A minibinder against a Sphingomonadaceae cell wall hydrolase

The target was a cell wall hydrolase from Sphingomonadaceae, possibly just one domain of the protein. Its binding site combined a strand and several loops with a little helix.

Target sequence: MSQPQAVDPQSDSDDQPTARPSGDLASMVAELRGPEAGTRELECLATGIYFEAKSEPLAGQLAVGQVIANRAQSGGRFPDTYCGVLFQRGQFSFVHGGRLPNVPRANHQWQTAVAIAKIVDQGLKESAVGDALFFHARYVAPGWHAKRIASIGNHIFYR

Starting binder, 63 residues: MEETLESIEEFRKYKKLFVKFFEENPDPEEWTKEDVQEYFNLKFLLRESAEKLGLEKEFKFLN

Modelled complex:
Amino acid sequence: MSQPQAVDPQSDSDDQPTARPSGDLASMVAELRGPEAGTRELECLATGIYFEAKSEPLAGQLAVGQVIANRAQSGGRFPDTYCGVLFQRGQFSFVHGGRLPNVPRANHQWQTAVAIAKIVDQGLKESAVGDALFFHARYVAPGWHAKRIASIGNHIFYR
Amino acid sequence: MEETLESIEEFRKYKKLFVKFFEENPDPEEWTKEDVQEYFNLKFLLRESAEKLGLEKEFKFLN
């Protein structure tokens, strides 16, 4: 039995001539990938996306980035900067001592997270999670009475 | 043996406090800044105590 043929996603590429349909997240990410986010705040945001969501679909990475941005804009319930949110004790397990971990700058997933951070920061794409402030992996059963907003990839998002 | 027992009691303590927090504060939209700080503080303590017992790989926390 031959393996399922390697399905070349030609249908993904056959929209190439109209890649200009604004709002195509994949096209924006492809244009904005790079090894540097440009500012420390964007480095913090990209780092959060990378460590929490690098294996998620692009919409899931956008959603996690949007949660971090929503926290930074929460009117004082959370720290009011991306770095402040990232470094609040207990928010992100990969953060130690208020320092960003080293990131693999040439890595495709890191550069995708950089692109997503820029898109979130500039408001270039609306996320389905809206004003969500919390999320968990779908395989976790937290028993929350919170309103579920969206499920994207392996995450469930809550206001 | 005292170290292991202390670590188990610490984990159970923070697990109880974490669950109680949600019982008393079930709607995150109503959380104050102090409630948010308490939530993440309890999450940190619960995770730290779980790591002492080697349970961090078998126990996932909320974000």

Every structure and effect on binding described here came from prediction, not from laboratory measurement. The binder's second helix lay against target R77, F78 and the loop from Q88 to S93. Its preceding loop met target F134, H145 and R159, and its tail reached target F135 and W144. Each variant was built on the best design so far, called the template.

Consider V36W/F40V/F44W, which lowered predicted affinity relative to the template. In the second helix, binder V36 had rested on target F78, F40 on target F78, G90 and Q91, and F44 on target R89. The variant could not be placed reliably, but moving bulk around may have spoiled this hydrophobic fit.

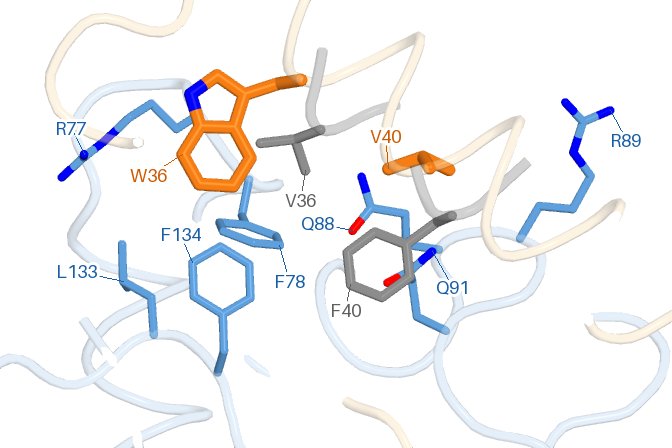
F40V and V36W near target F78, Q91 and F134, with old side chains gray, new ones orange and target residues blue. These views use one predicted model apiece and draw its polar contacts as dashes; the discussion ignores those that don't recur across predictions.

For E29L/V36Y/R47M, the prediction was weaker binding. Binder E29 had formed a salt bridge with target R159, which leucine cannot do, and binder R47 had lain against target S93. Tyrosine may also have crowded target F78, although no dependable pose emerged to show it.

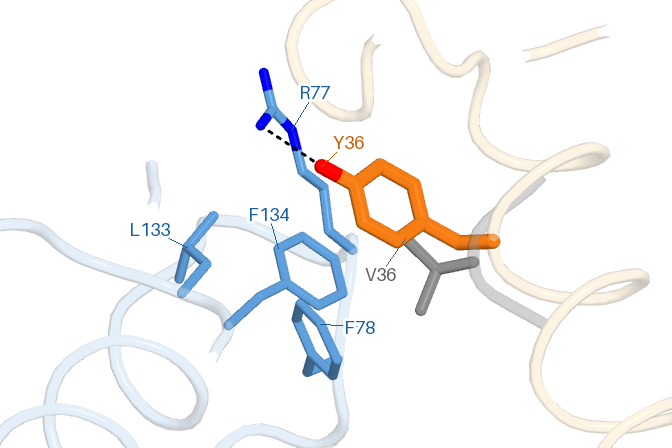
V36Y near target R77, F78 and F134.

The complex with K33G/V36R was predicted to hold far less tightly than the template's. Binder K33 had packed against target R77. The new pose was uncertain, but glycine removes that side chain and tends to destabilize helices, while arginine brings a long, charged group to a small nonpolar contact.

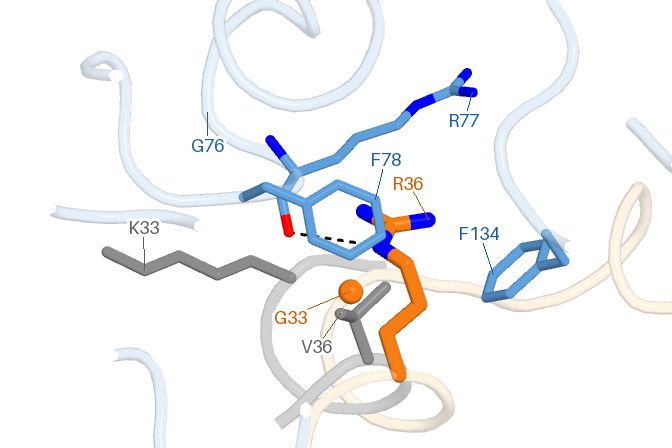
V36R and K33G near target G76, R77 and F78.

The binder bearing W31Y/Q37M/N41S was modelled to engage the target about as tightly as the template, which was retained. In the loop, binder Y31 kept the backbone hydrogen bond to target R77 and the packing on target F134, and added a hydrogen bond to target W144. Binder S41 lost the bond to target R89, while M37, like the glutamine, only grazed target Q88. Gains and losses may have cancelled.

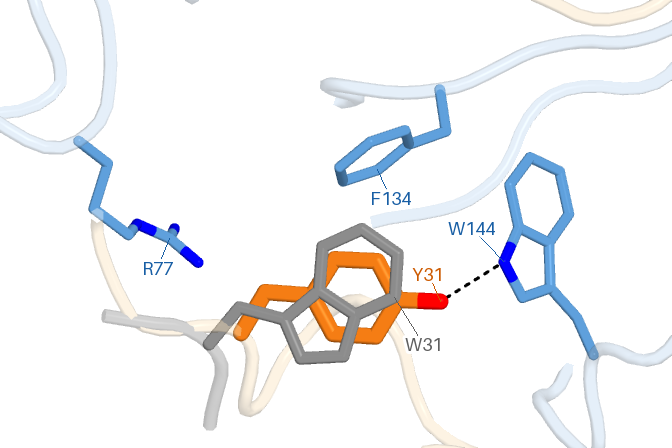
W31Y with target R77, F134 and W144.

With P28K/Q37M/K43F, predicted affinity fell steeply, and the binder had no clear placement. Binder P28 had touched target F134 and bonded to target R77 through its backbone, while K43 had hydrogen-bonded to the backbone of target G90 and Q91. Losing proline may have loosened the loop, and a phenylalanine side chain cannot donate lysine's hydrogen bonds.

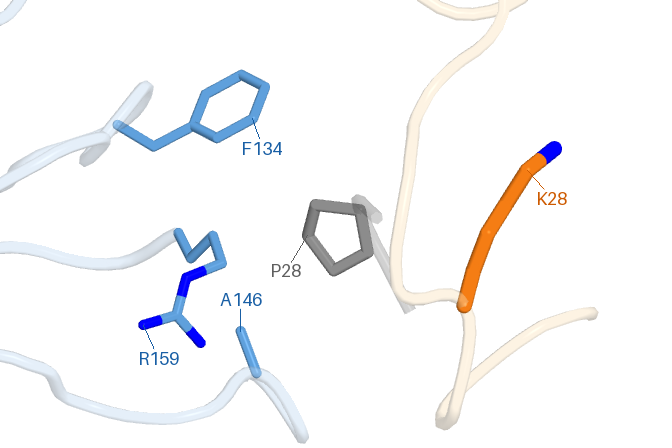
P28K, laid onto the template's pose, near target F134, A146 and R159.

For E29L/W31F/N63D, computed binding was much weaker. The binder's last residue, N63, had packed on target F92 and F135 and hydrogen-bonded to target R71 and the backbones of Q91 and F135. The pose was unresolved, but aspartate may have been repelled by nearby target E52. The loop replacements also removed the charge facing target R159 and shrank the ring against target F134.

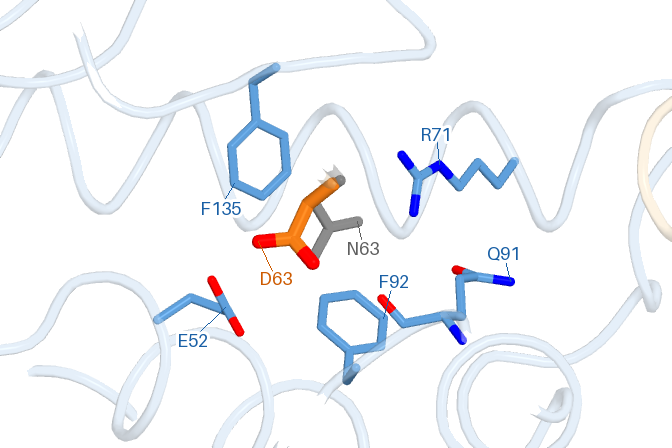
N63D among target E52, R71, Q91, F92 and F135.

The K33Q/N63D complex was predicted to be looser than the template's, again without a trustworthy pose. This recurrence cast suspicion on aspartate at the binder's end, though glutamine could also have altered the packing on target R77.

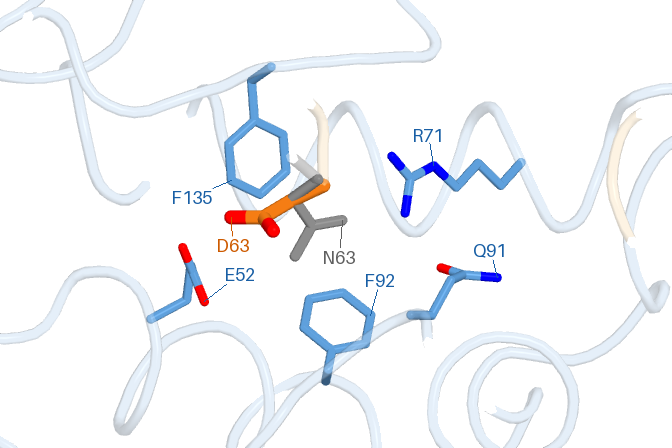
N63D beside target E52, R71 and F135.

The binder carrying K33L/R47E/N63Q was expected to bind less tightly. Binder L33 still packed on target R77, and Q63 kept asparagine's partners, bonding to target R71 through its backbone. The clearest loss was that the shorter binder E47 scarcely reached target S93, which may explain part of the decline.

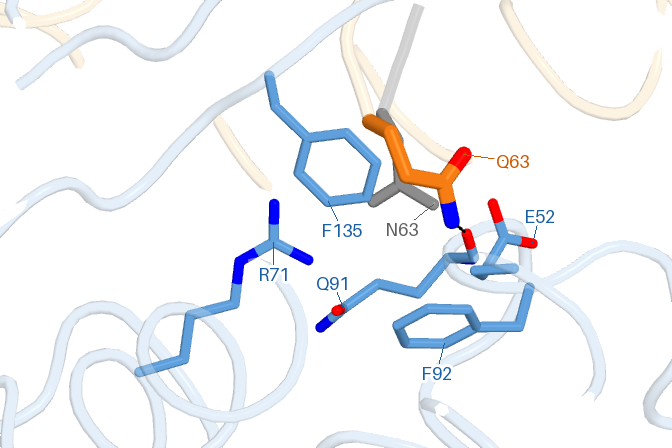
N63Q with target R71, Q91, F92 and F135.

Next, P26D/N63I lowered predicted affinity. Binder P26 had packed on target H145, whereas aspartate only brushed H145 and A146. Binder I63 touched target F135 but lost target F92 and all of asparagine's hydrogen bonds, suggesting that a branched, purely hydrophobic side chain suited this partly polar pocket poorly.

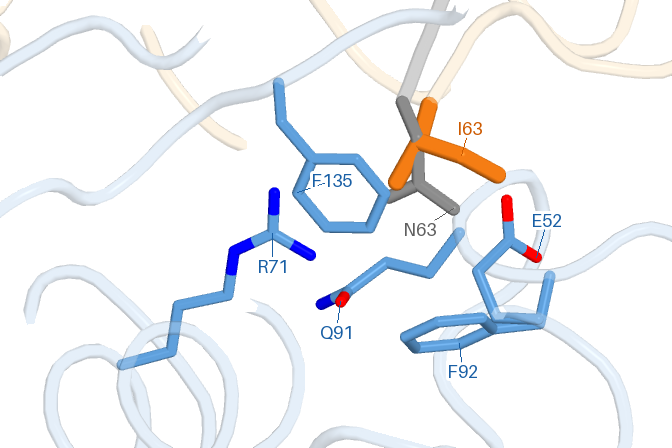
N63I near target R71, Q91, F92 and F135.

For Y39W/N41S, modelled binding weakened and the pose was uncertain. In the second helix, binder Y39 had packed on target F134, and N41 had bonded to target R89. Since N41S had been tolerated in another combination, the bulky tryptophan was the likelier cause.

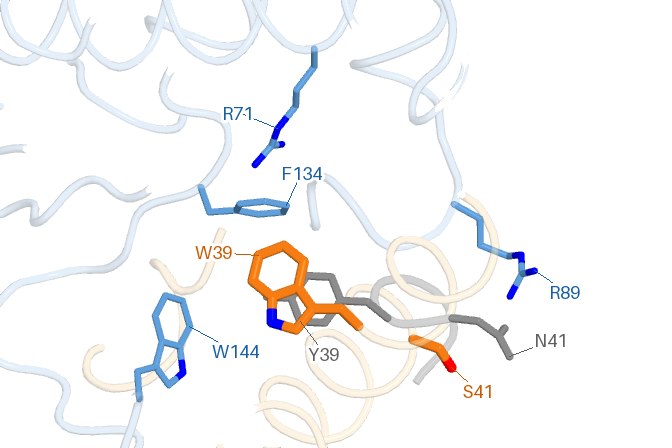
Y39W and N41S near target R89, F134 and W144.

The complex with F22L/V36S/F44L was predicted to be less tight. Binder L22, in the first helix, kept target W144 and added G143, while L44 kept target R89 and added G90. Binder S36 still touched target F78 and bonded to the backbone of target R77, but binder W31 lost its own bond to R77. The new contacts perhaps could not compensate for that loss and the smaller hydrophobic side chains.

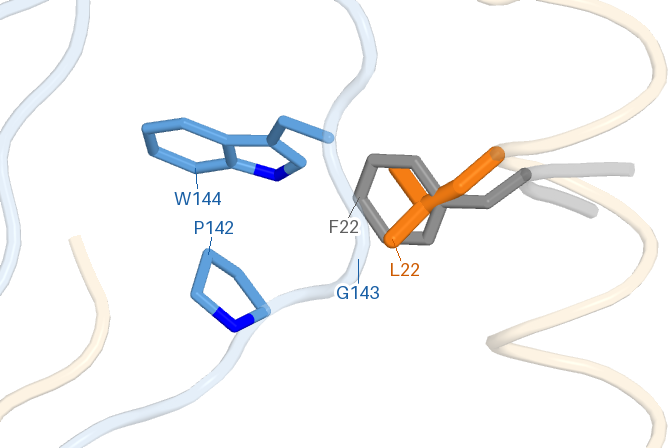
F22L beside target P142, G143 and W144.

The binder bearing F22A/E29D/F40H had a weaker predicted hold on the target. Binder D29 preserved the salt bridge with target R159, and H40 kept phenylalanine's partners, though with a more polar ring. Binder A22 no longer reached target W144, and N63 traded its bonds to target R71 and Q91 for one to E52. Reduced hydrophobic burial was a plausible cause.

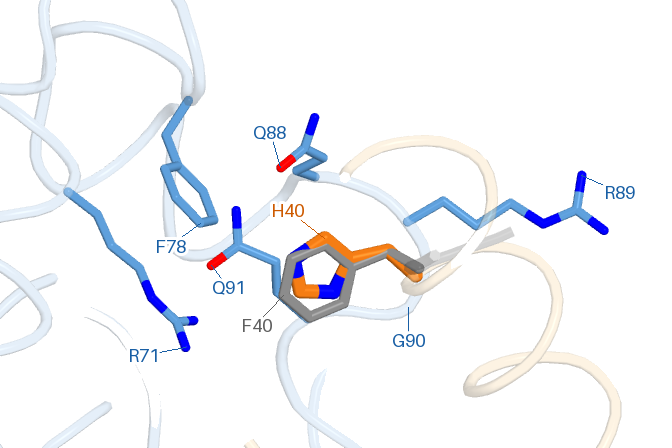
F40H against target F78, G90 and Q91.

Consider F61K/N63H, which raised predicted affinity and became the template. In the tail, binder F61 had made no lasting contact, whereas K61 packed on target A137 and Y139 and paired its backbone with that of A137. Binder H63 kept asparagine's partners and also packed on and hydrogen-bonded to target E52. Histidine's polar ring seemed well matched to an acid beside two phenylalanines, though either replacement could have driven the gain.

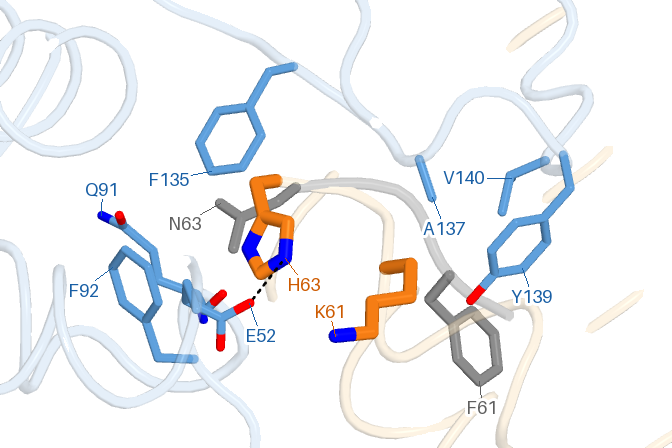
N63H and F61K with target E52, F92, F135, A137 and Y139.

For K57E/K61D, the prediction was weaker binding than the new template. Binder position 57, in the third helix, gained a backbone hydrogen bond to target Y139. Binder D61 kept lysine's contacts and also bonded to Y139, but put negative charge near target E52. Farther away, binder P26 lost target H145 and K33 lost target G76, so a shift across the interface may have outweighed the local gains.

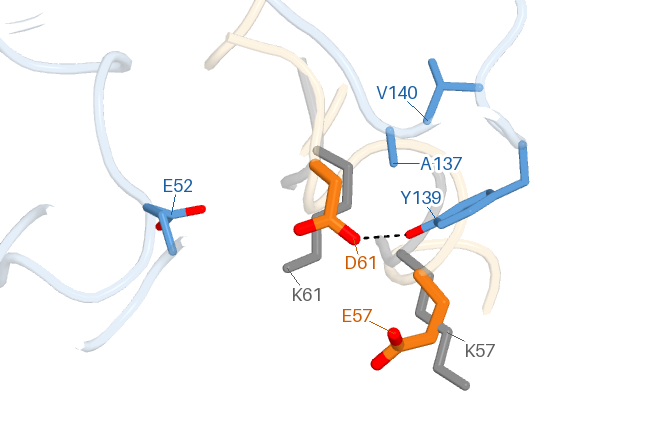
K61D and K57E near target E52, A137 and Y139.

The F22Y/E29L/Y39F complex was computed to hold less tightly. Binder Y22 added packing on target P142 and a hydrogen bond to target W144. Binder F39 packed on W144, which the template's tyrosine had only skimmed, and L29 still rested on target R159. These contacts did not explain the decline.

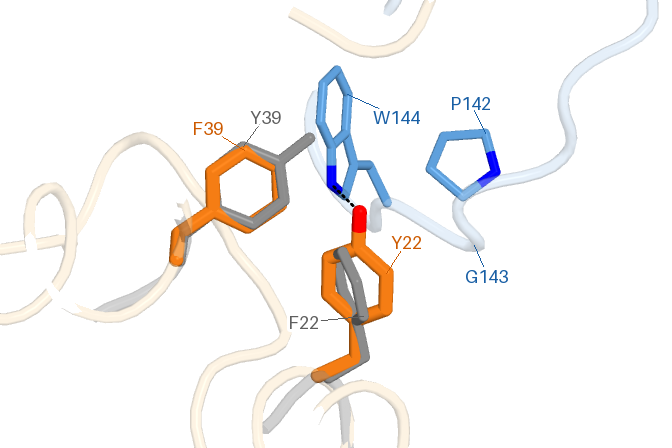
F22Y and Y39F around target P142, G143 and W144.

The binder with D27A/E29A was predicted to engage less tightly. In the loop, binder position 27 switched from target A146 to H145, and A29 hardly reached target R159. Binder K43 also lost its bond to target G90, K60 its packing on target S93, and K61 its backbone pairing with target A137. Trimming the loop may have unsettled the whole pose.

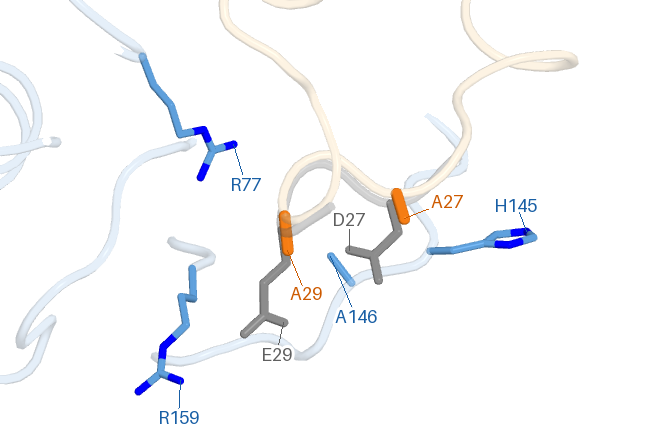
E29A and D27A near target H145, A146 and R159.

With D27N/V36S, predicted affinity dropped sharply. Binder N27 kept only a glancing contact with target A146, and S36 no longer held target F78. As in the earlier V36S variant, binder W31 lost its backbone bond to target R77, hinting that valine helped seat the neighbouring loop.

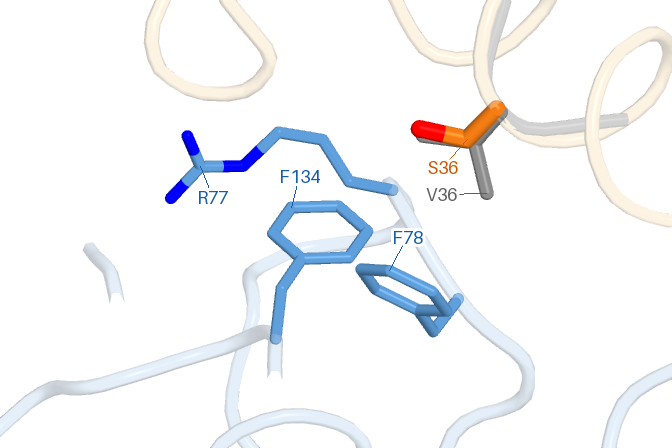
V36S near target R77, F78 and F134.

For Y39F/F44Y/K61D, predicted binding was far stronger, and this variant became the template. Binder F39 packed on target W144, while Y44 kept target R89 but gave up G90. Binder D61 retained its backbone pairing with target A137 and hydrogen-bonded to target Y139, despite lying near acidic target E52. Binder E58 also engaged Y139, and F22 reached target G143. Y39F and K61D had each appeared in a variant predicted to be weaker, so the gain probably depended on F44Y or on the combination, and the contacts could not say which.

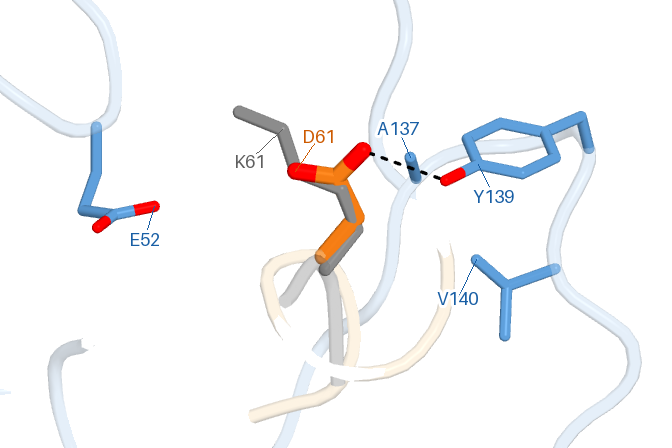
K61D with target E52, A137, Y139 and V140.

This last variant was the best overall, with a confidently modelled interface and much stronger predicted binding than the start. It differed from the starting binder by Y39F/F44Y/F61D/N63H.

Final binder: MEETLESIEEFRKYKKLFVKFFEENPDPEEWTKEDVQEFFNLKYLLRESAEKLGLEKEFKDLH

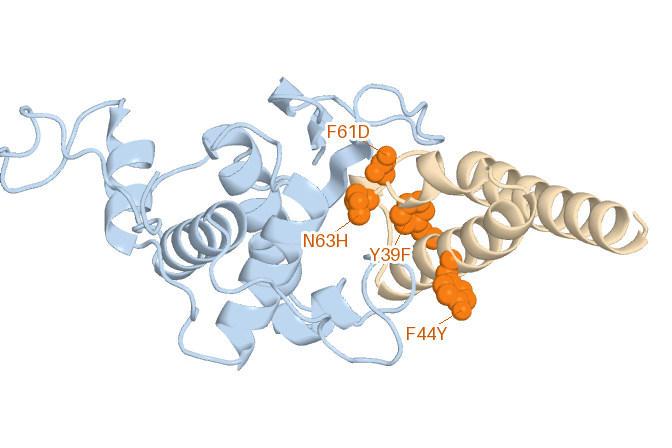
The final complex, with the target pale blue, the binder pale orange and side chains that differ from the start as orange spheres.

The predictions favored a binder that covered the target's aromatic residues with well-fitted hydrophobic groups: V36 and F40 on target F78, P28 and an aromatic residue 31 on target F134, and F22, F39 and L62 around target W144. Along the target's R89 to S93 loop, they favored binder Y44 on R89, K43 bonding to the G90 backbone and the long R47 reaching S93. They also favored a tail that paired its backbone with target F135 and A137, with binder D61 bonding to target Y139 and H63 fitting among target E52, F92 and F135.

Because replacements always came in groups, the warnings apply most firmly to combinations. Predicted binding fell whenever binder V36 became bulky, charged or polar, whenever position 63 became aspartate, glutamine or isoleucine, and whenever P26, D27, P28 or E29 in the binder's loop was replaced. The predictions favored leaving that loop and the contact with target F78 intact, and extra hydrogen bonds did not reliably make up for disturbing them.